Scientist: The target is a bacterial HTH lysR-type domain-containing protein, with this sequence: MNKKLHIRSKIWIEDNRDRVVFGQGRLKILESIERNGSISAAARELRMSYRGVWGKIKATEERLGKKLLSRNVGGSSGGGSSGGGSSLTPFAMEIMKQFYRLRHDIQKDADTIFADLFSTHTKPDTFYNHKPGGGCNTLSGYSWCAR

The starting minibinder is: MTEEEKTILYMIETYADDLQAKFPDQAQEIKSLKKDLIEGTLTPKQILKKIDDTEQVVAELELKKKNN

Modelled complex:
Amino acid sequence: MNKKLHIRSKIWIEDNRDRVVFGQGRLKILESIERNGSISAAARELRMSYRGVWGKIKATEERLGKKLLSRNVGGSSGGGSSGGGSSLTPFAMEIMKQFYRLRHDIQKDADTIFADLFSTHTKPDTFYNHKPGGGCNTLSGYSWCAR
Amino acid sequence: MTEEEKTILYMIETYADDLQAKFPDQAQEIKSLKKDLIEGTLTPKQILKKIDDTEQVVAELELKKKNN
Repeated sequence: MNKKLHIRSKIWIEDNRDRVVFGQGRLKILESIERNGSISAAARELRMSYRGVWGKIKATEERLGKKLLSRNVGGSSGGGSSGGGSSLTPFAMEIMKQFYRLRHDIQKDADTIFADLFSTHTKPDTFYNHKPGGGCNTLSGYSWCAR
Repeated sequence: MTEEEKTILYMIETYADDLQAKFPDQAQEIKSLKKDLIEGTLTPKQILKKIDDTEQVVAELELKKKNN
């Protein structure tokens, strides 16, 4: 009763061949590149090898078919963060925003499910085999009704 | 040129660009690896090792700046 528990979640996105496309690790890499303006500086900040960071970025670009970084050849790009050799593309900024929201919304749903499953439930007024409003139906009474 | 060599050339160019502003000497050393790869003077594995070694030097240089 006096102990408060909460659920945590970890998510990542895979392609149709079960290869990781995006997740917390790639998110942290892109955040670091945006702060530092280069893959090399991001790798040092994250204490990762340059080749490792470069490879993860290129693998995601290949798996999505879109660029995450643009190079700052001879000067800053017109649309990116400032800094040296690399800036985030609009696509990279979009996927980061979408991933933040996805992570938030899934965690929120997980919090609701956790509270429901790991709290004391009142008994339903009727036998649960069908009744809406609780009982043996899962978190979604509609799933019972649908079949 | 093989797909592996094309990938390494792209990595060389990206890395040199990353270094140019703060580590121009190291950037120049990395740029020279393009010629070494094209001419076959160094293998892809040797190129990658030189990139790793340069990152170690750069990391040490940054630590010295922080500590003084």

Colleague: All the structures and binding effects here are computed by a model, not measured.

Scientist: In the binder, Y10 on helix 1 lies against the target's W54 and K58, hydrogen-bonding to the lysine. E62 on helix 3 forms a salt bridge with the target's R44. Do Y10F and E62Y together damage the interface?

Colleague: Yes, predicted binding suffers, and the model cannot place the variant reliably. Both changes remove a group that pairs with a positive side chain, but either could be responsible.

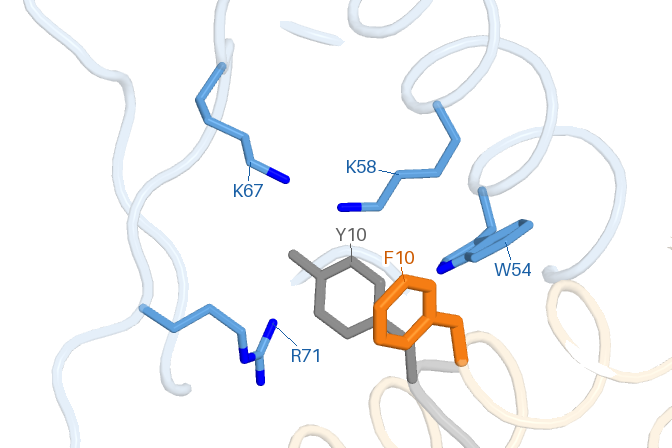
Y10F near the target's W54, K58, K67 and R71, with the old side chain gray, the new one orange and target residues blue. Each close-up shows one of several predicted models, with close polar atoms joined by dashes; a bond that most other predictions lack is treated as absent in the text.

Scientist: Would E55K raise or lower binding relative to the parent? This helix 3 glutamate touches the target's Y50, hydrogen-bonds to S40 and pairs with R44.

Colleague: Lower it sharply, the model predicts, with no dependable pose. Reversing the charge beside the target's arginine probably turns attraction into repulsion.

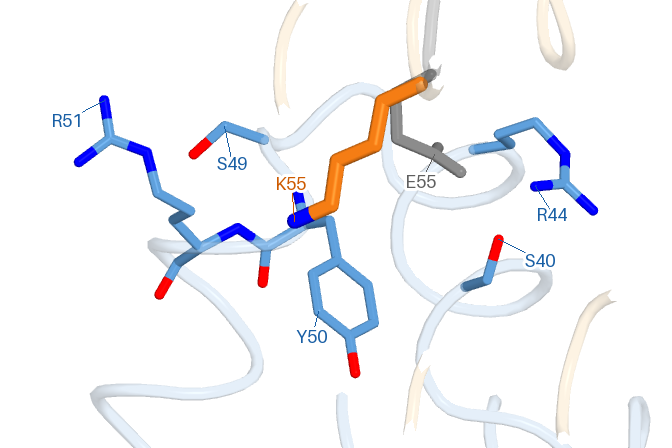
E55K overlaid on the parent's pose, with the target's S40, R44 and Y50.

Scientist: I51, also on helix 3, only grazes the target's Y50. Would I51W tighten or loosen the grip?

Colleague: Loosen it, in the prediction. The placement becomes uncertain, so I can only guess that the large ring lacks room.

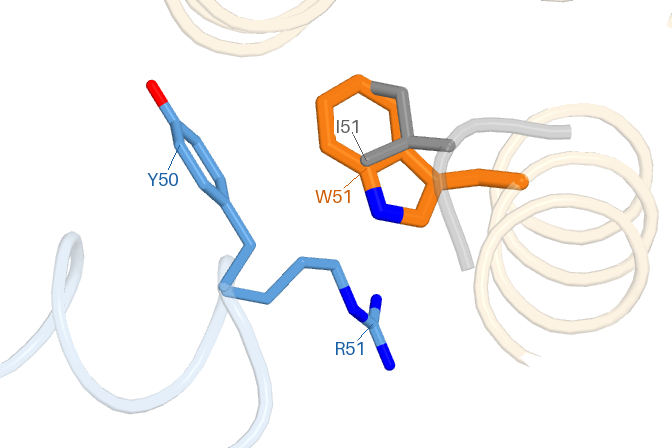
I51W with the target's Y50 and R51.

Scientist: Does E62Y alone, replacing that salt bridge to the target's R44, harm the interface?

Colleague: Yes, modelled binding weakens. Tyrosine finds no lasting contact, and hydrogen bonds disappear from the binder's Y10 to the target's K58 and from the binder's E55 to the target's S40. The ring may unsettle the wider fit.

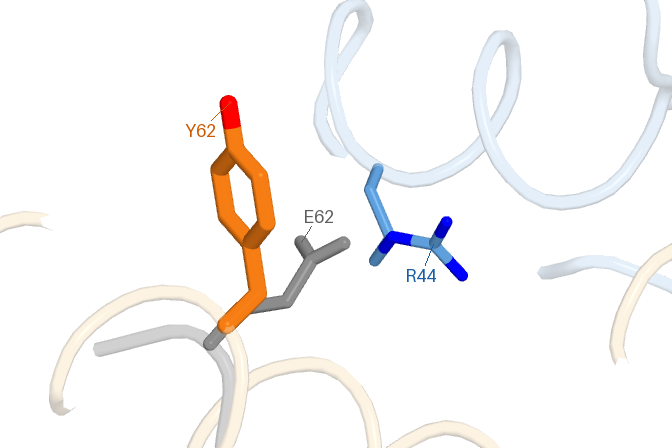
E62Y with the target's R44.

Scientist: On helix 1, Y15 rests on the target's S40 and Y50, with a backbone hydrogen bond to Y50, while D17 pairs with the target's R71. Which way would Y15I with D17K move binding?

Colleague: Far down, by prediction, and no convincing pose emerges. Losing the ring and putting lysine near an arginine are both plausible causes.

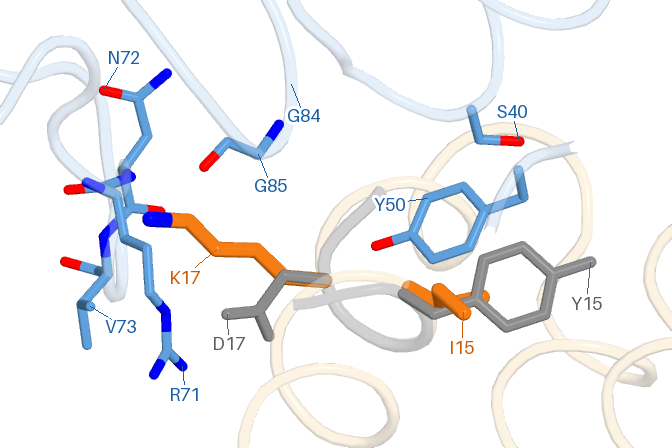
D17K and Y15I overlaid on the parent's pose, with the target's S40, Y50 and R71.

Scientist: Would Y10E, replacing the tyrosine against the target's W54 and K58, strengthen or weaken the hold?

Colleague: It is predicted to strengthen it, so this becomes the parent. Glutamate still lies against W54 and now forms a salt bridge with K58. Its carbon chain seems to supply enough packing while its charge complements the lysine.

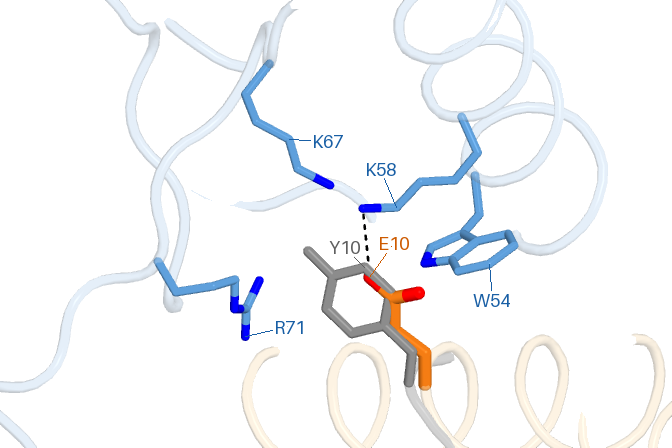
Y10E with the target's W54, K58, K67 and R71.

Scientist: D17 pairs with the target's R71, and E55 meets its S40, R44 and Y50. Is D17P with E55F damaging?

Colleague: Yes, expected binding falls steeply, with no trustworthy placement. Two acids facing arginines go at once, and proline may also distort helix 1.

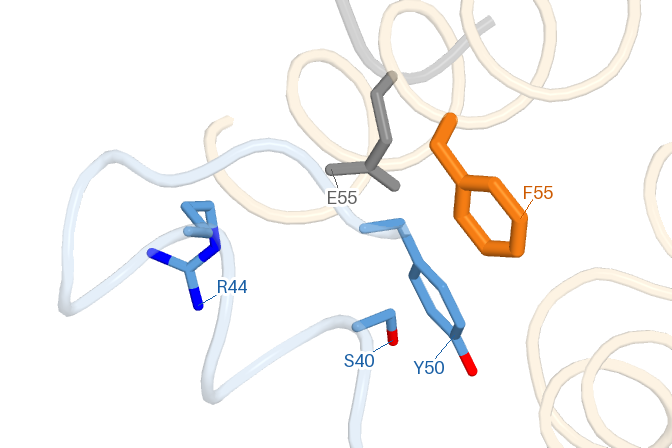
E55F with the target's S40, R44 and Y50.

Scientist: M11 on helix 1 nestles against the target's Y50, R51 and W54. Would M11I raise or lower binding?

Colleague: Lower it, the model suggests. Isoleucine keeps Y50 and W54 but misses R51, and the binder's E55 shifts from the target's S40 and Y50 toward R44. A shorter, branched side chain probably fits less well than flexible methionine.

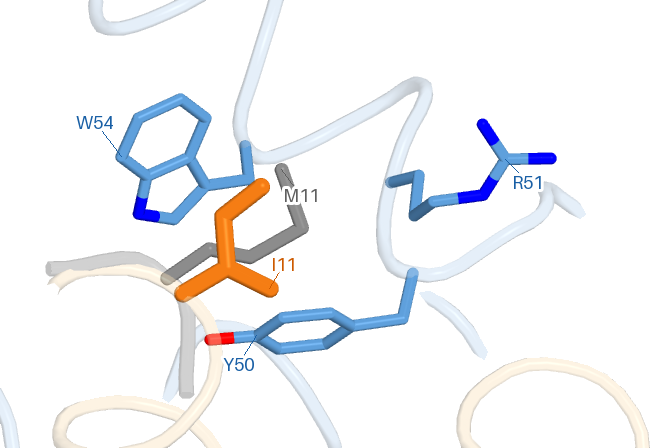
M11I with the target's Y50, R51 and W54.

Scientist: D18 on helix 1 touches the target's S38 and S40, hydrogen-bonds to the backbone of I39 and S40, and in this parent pairs with R71. A59 on helix 3 brushes the target's R44. Would D18F with A59W tighten or loosen things?

Colleague: Loosen them greatly, in the model, and the binder shifts. Phenylalanine still touches both serines and tryptophan leans on R44, but aspartate's hydrogen bonds and salt bridge are gone. Added bulk apparently cannot compensate, though neither change is isolated.

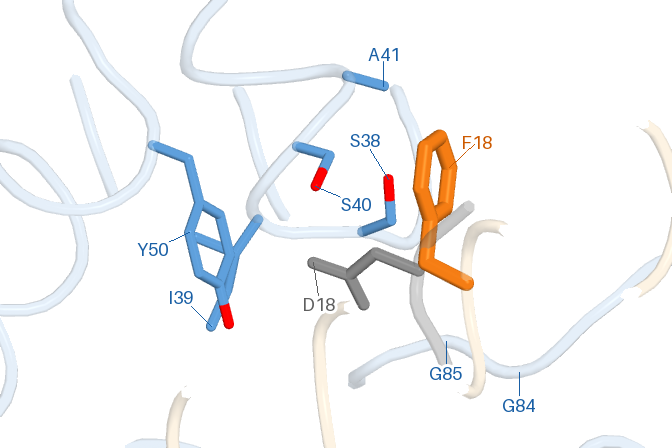
D18F with the target's S38, I39 and S40.

Scientist: Does E62Q, at the salt bridge to the target's R44, hurt the interface?

Colleague: Yes, predicted binding drops. Glutamine makes a neutral hydrogen bond to R44, and the binder's E55 loses the target's S40 and Y50. Either the lost charge or that rearrangement could matter.

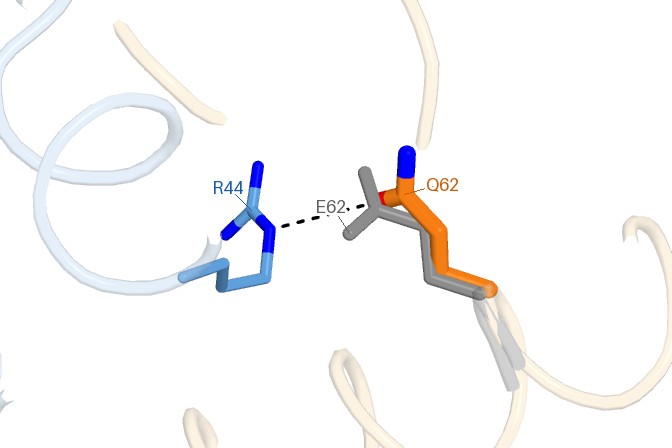
E62Q with the target's R44.

Scientist: Would binding rise or fall with E55L, replacing the glutamate among the target's S40, R44 and Y50?

Colleague: It is expected to fall a long way, and the pose is unresolved. Leucine brings no positive charge, so repulsion cannot be the whole story at this position. Losing the carboxylate's polar contacts fits the lysine, phenylalanine and leucine variants alike.

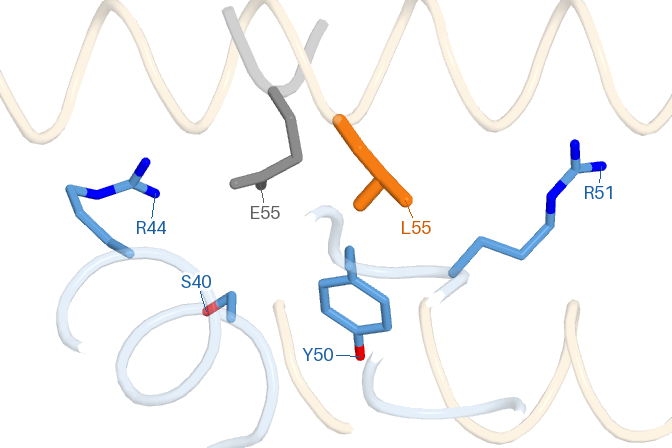
E55L with the target's S40, R44 and Y50.

Scientist: And would E62A, cutting back the side chain paired with the target's R44, tighten or loosen the grip?

Colleague: Neither, according to the prediction, so the parent stays. Alanine hardly reaches R44, so that salt bridge looks dispensable. The binder's E55 keeps its hydrogen bond to the target's S40, unlike with tyrosine or glutamine, which may explain the difference.

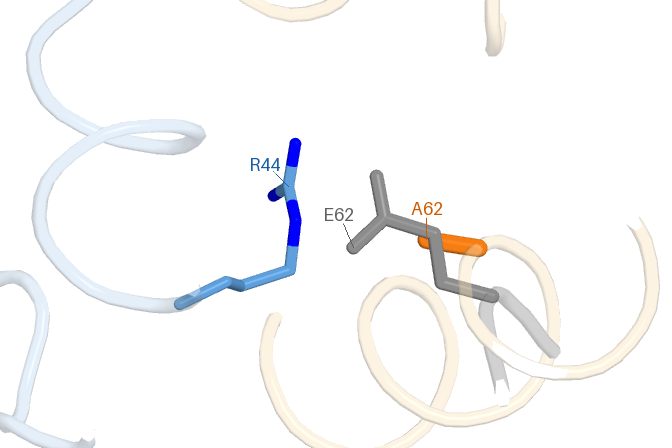
E62A with the target's R44.

Scientist: E10 touches the target's W54 and pairs with K58, while L19 on helix 1 skims the target's S40 and R44. Does E10Q with L19N damage the interface?

Colleague: No, computed binding holds about level, and neither is kept. Glutamine retains W54 without the salt bridge. Asparagine hydrogen-bonds to S40, while the binder's D18 lets go of that serine. Gains and losses may cancel.

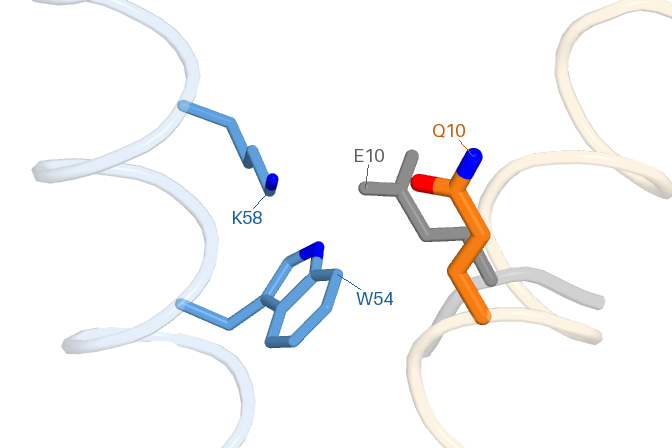
E10Q with the target's W54 and K58.

Scientist: Would D18S raise or lower binding, given aspartate's contacts with the target's S38, I39, S40 and R71?

Colleague: Lower it drastically, the model predicts, leaving no reliable pose. The target's I39 and S40 sit at the start of a helix, where exposed backbone NH groups typically welcome a carboxylate. Serine is probably too short and lacks the charge.

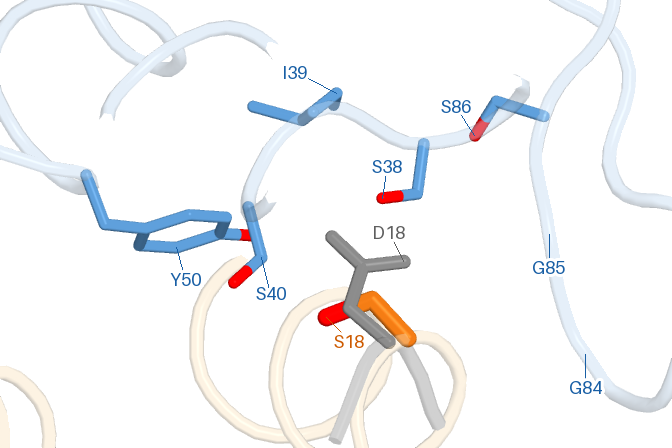
D18S with the target's S38, I39 and S40.

Scientist: Y15 lies on the target's S40 and Y50, and A59 just reaches its R44. What would Y15F with A59N do to the grip?

Colleague: Tighten it, by prediction, and both join the parent. Phenylalanine preserves tyrosine's contacts, so the hydroxyl seems unnecessary, and asparagine settles against R44. The binder's E55 trades its bonds to the target's S40 and R44 for contact with S49 and a hydrogen bond to Y50's backbone. The binder's E62 also loses its salt bridge. Neither change can take sole credit.

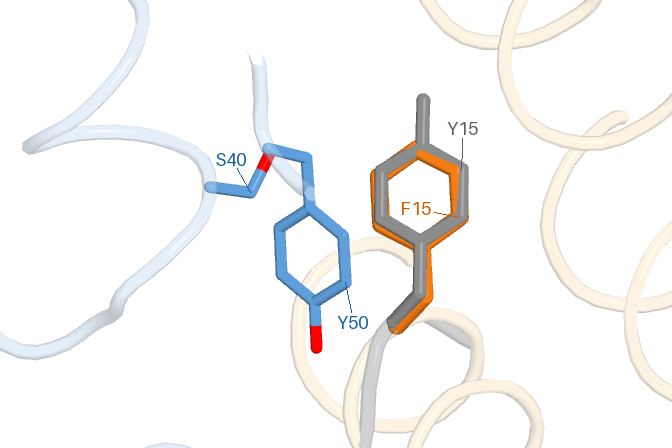
Y15F with the target's S40 and Y50.

Scientist: E10 meets the target's W54 and K58, and M11 its Y50, R51 and W54. Is E10N with M11F harmful?

Colleague: Yes, modelled binding suffers badly. Both keep their packing partners, but the salt bridge to K58 goes, and the binder's F15 loses the target's S40 and its backbone bond to Y50. The rigid ring may displace helix 1, though the lost charge could contribute.

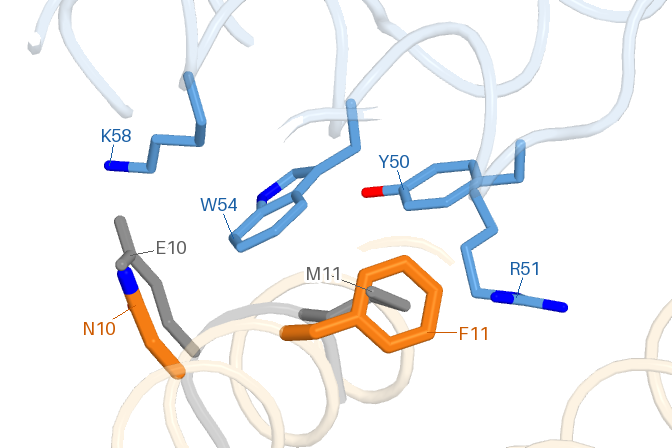
M11F and E10N with the target's Y50, R51, W54 and K58.

Scientist: F15 covers the target's S40 and Y50, and N59 lies against its R44. Would F15L with N59M raise or lower binding?

Colleague: Lower it, in the prediction. Leucine keeps Y50 but loses S40, and methionine scarcely meets R44, although the binder's E62 regains its salt bridge there. Reduced packing at either position could explain it.

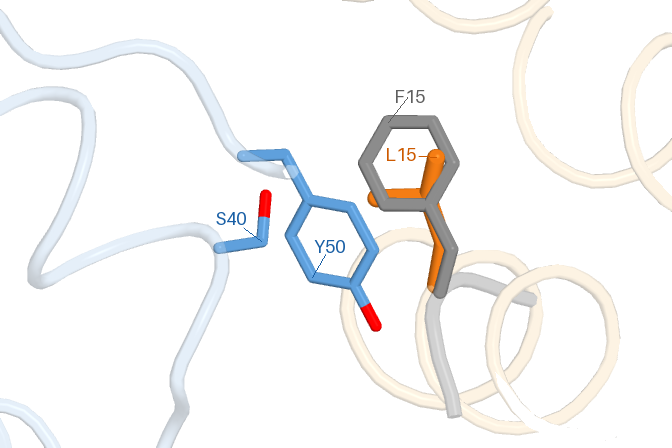
F15L with the target's S40 and Y50.

Scientist: Would D18H with N59R tighten or loosen the hold? They replace the aspartate bonded to the target's I39 and S40 backbone and the asparagine beside its R44.

Colleague: Loosen it severely, the model expects, with no settled placement. Histidine gives up the carboxylate, as the serine and phenylalanine variants do, and the new arginine may repel R44.

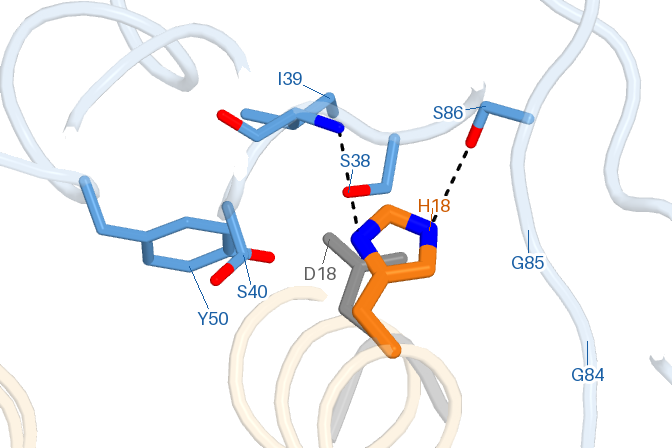
D18H with the target's S38, I39 and S40.

Scientist: T14 on helix 1 touches the target's W54 and R71. Does T14D damage the interface?

Colleague: No, it is predicted to benefit binding, and it is kept. Aspartate stays against W54, hydrogen-bonds to it, and forms salt bridges with the target's K58 and R71. The binder's E13 gains a salt bridge to R71 as D18 loses one, and its N59 gains a hydrogen bond to the target's R44. An acid probably suits this spot between two positive side chains.

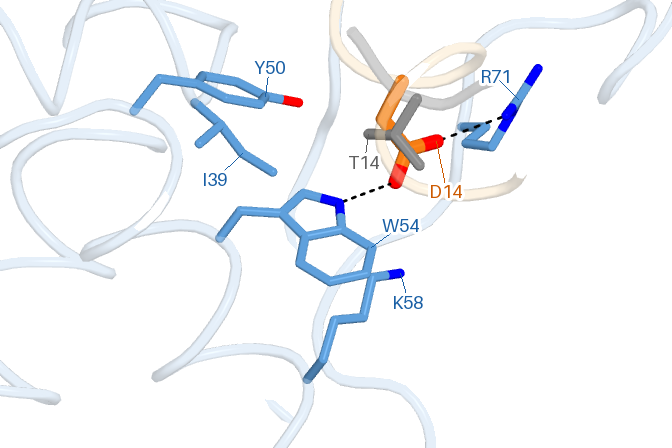
T14D with the target's W54, K58 and R71.

Scientist: Which design comes out best overall?

Colleague: That one, carrying Y10E, T14D, Y15F and A59N. It has a confidently modelled interface and far better predicted binding than the start. Its sequence is: MTEEEKTILEMIEDFADDLQAKFPDQAQEIKSLKKDLIEGTLTPKQILKKIDDTEQVVNELELKKKNN

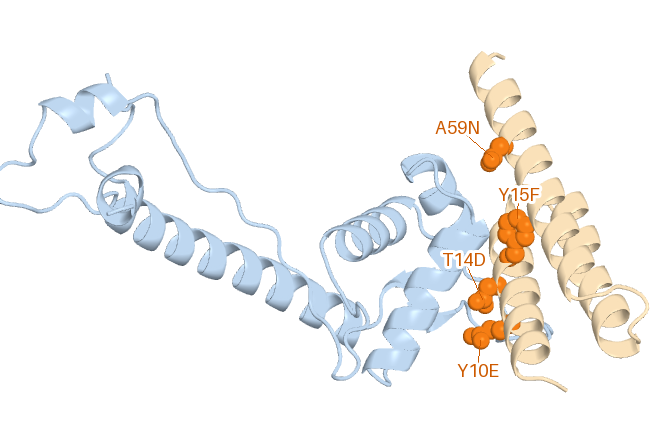
The final complex, with the target pale blue, the binder pale orange and side chains that differ from the start as orange spheres.

Scientist: So what does this target want from a binder?

Colleague: The predictions favor acids facing its lysines and arginines, around snug packing on its Y50 and W54. On binder helix 1, E10 and D14 pair with the target's K58, while E13, D14 and D17 engage its R71. The binder's D18 seems essential for bonding to the target's I39 and S40 backbone. Flexible methionine suits binder position 11, and an aromatic ring appears to suit 15.

On helix 3, the predictions favor keeping E55 near the target's S49 and Y50. The binder's L48 and D52 meet the target's R51, though neither is varied here. Asparagine works at binder position 59 alongside F15, and 62 tolerates alanine but fares worse with glutamine or tyrosine.

The model argues against removing the binder's carboxylates at 18 or 55, placing positive charges near the target's arginines, or adding bulky rings at binder positions 51 and 62, and possibly 11 and 59.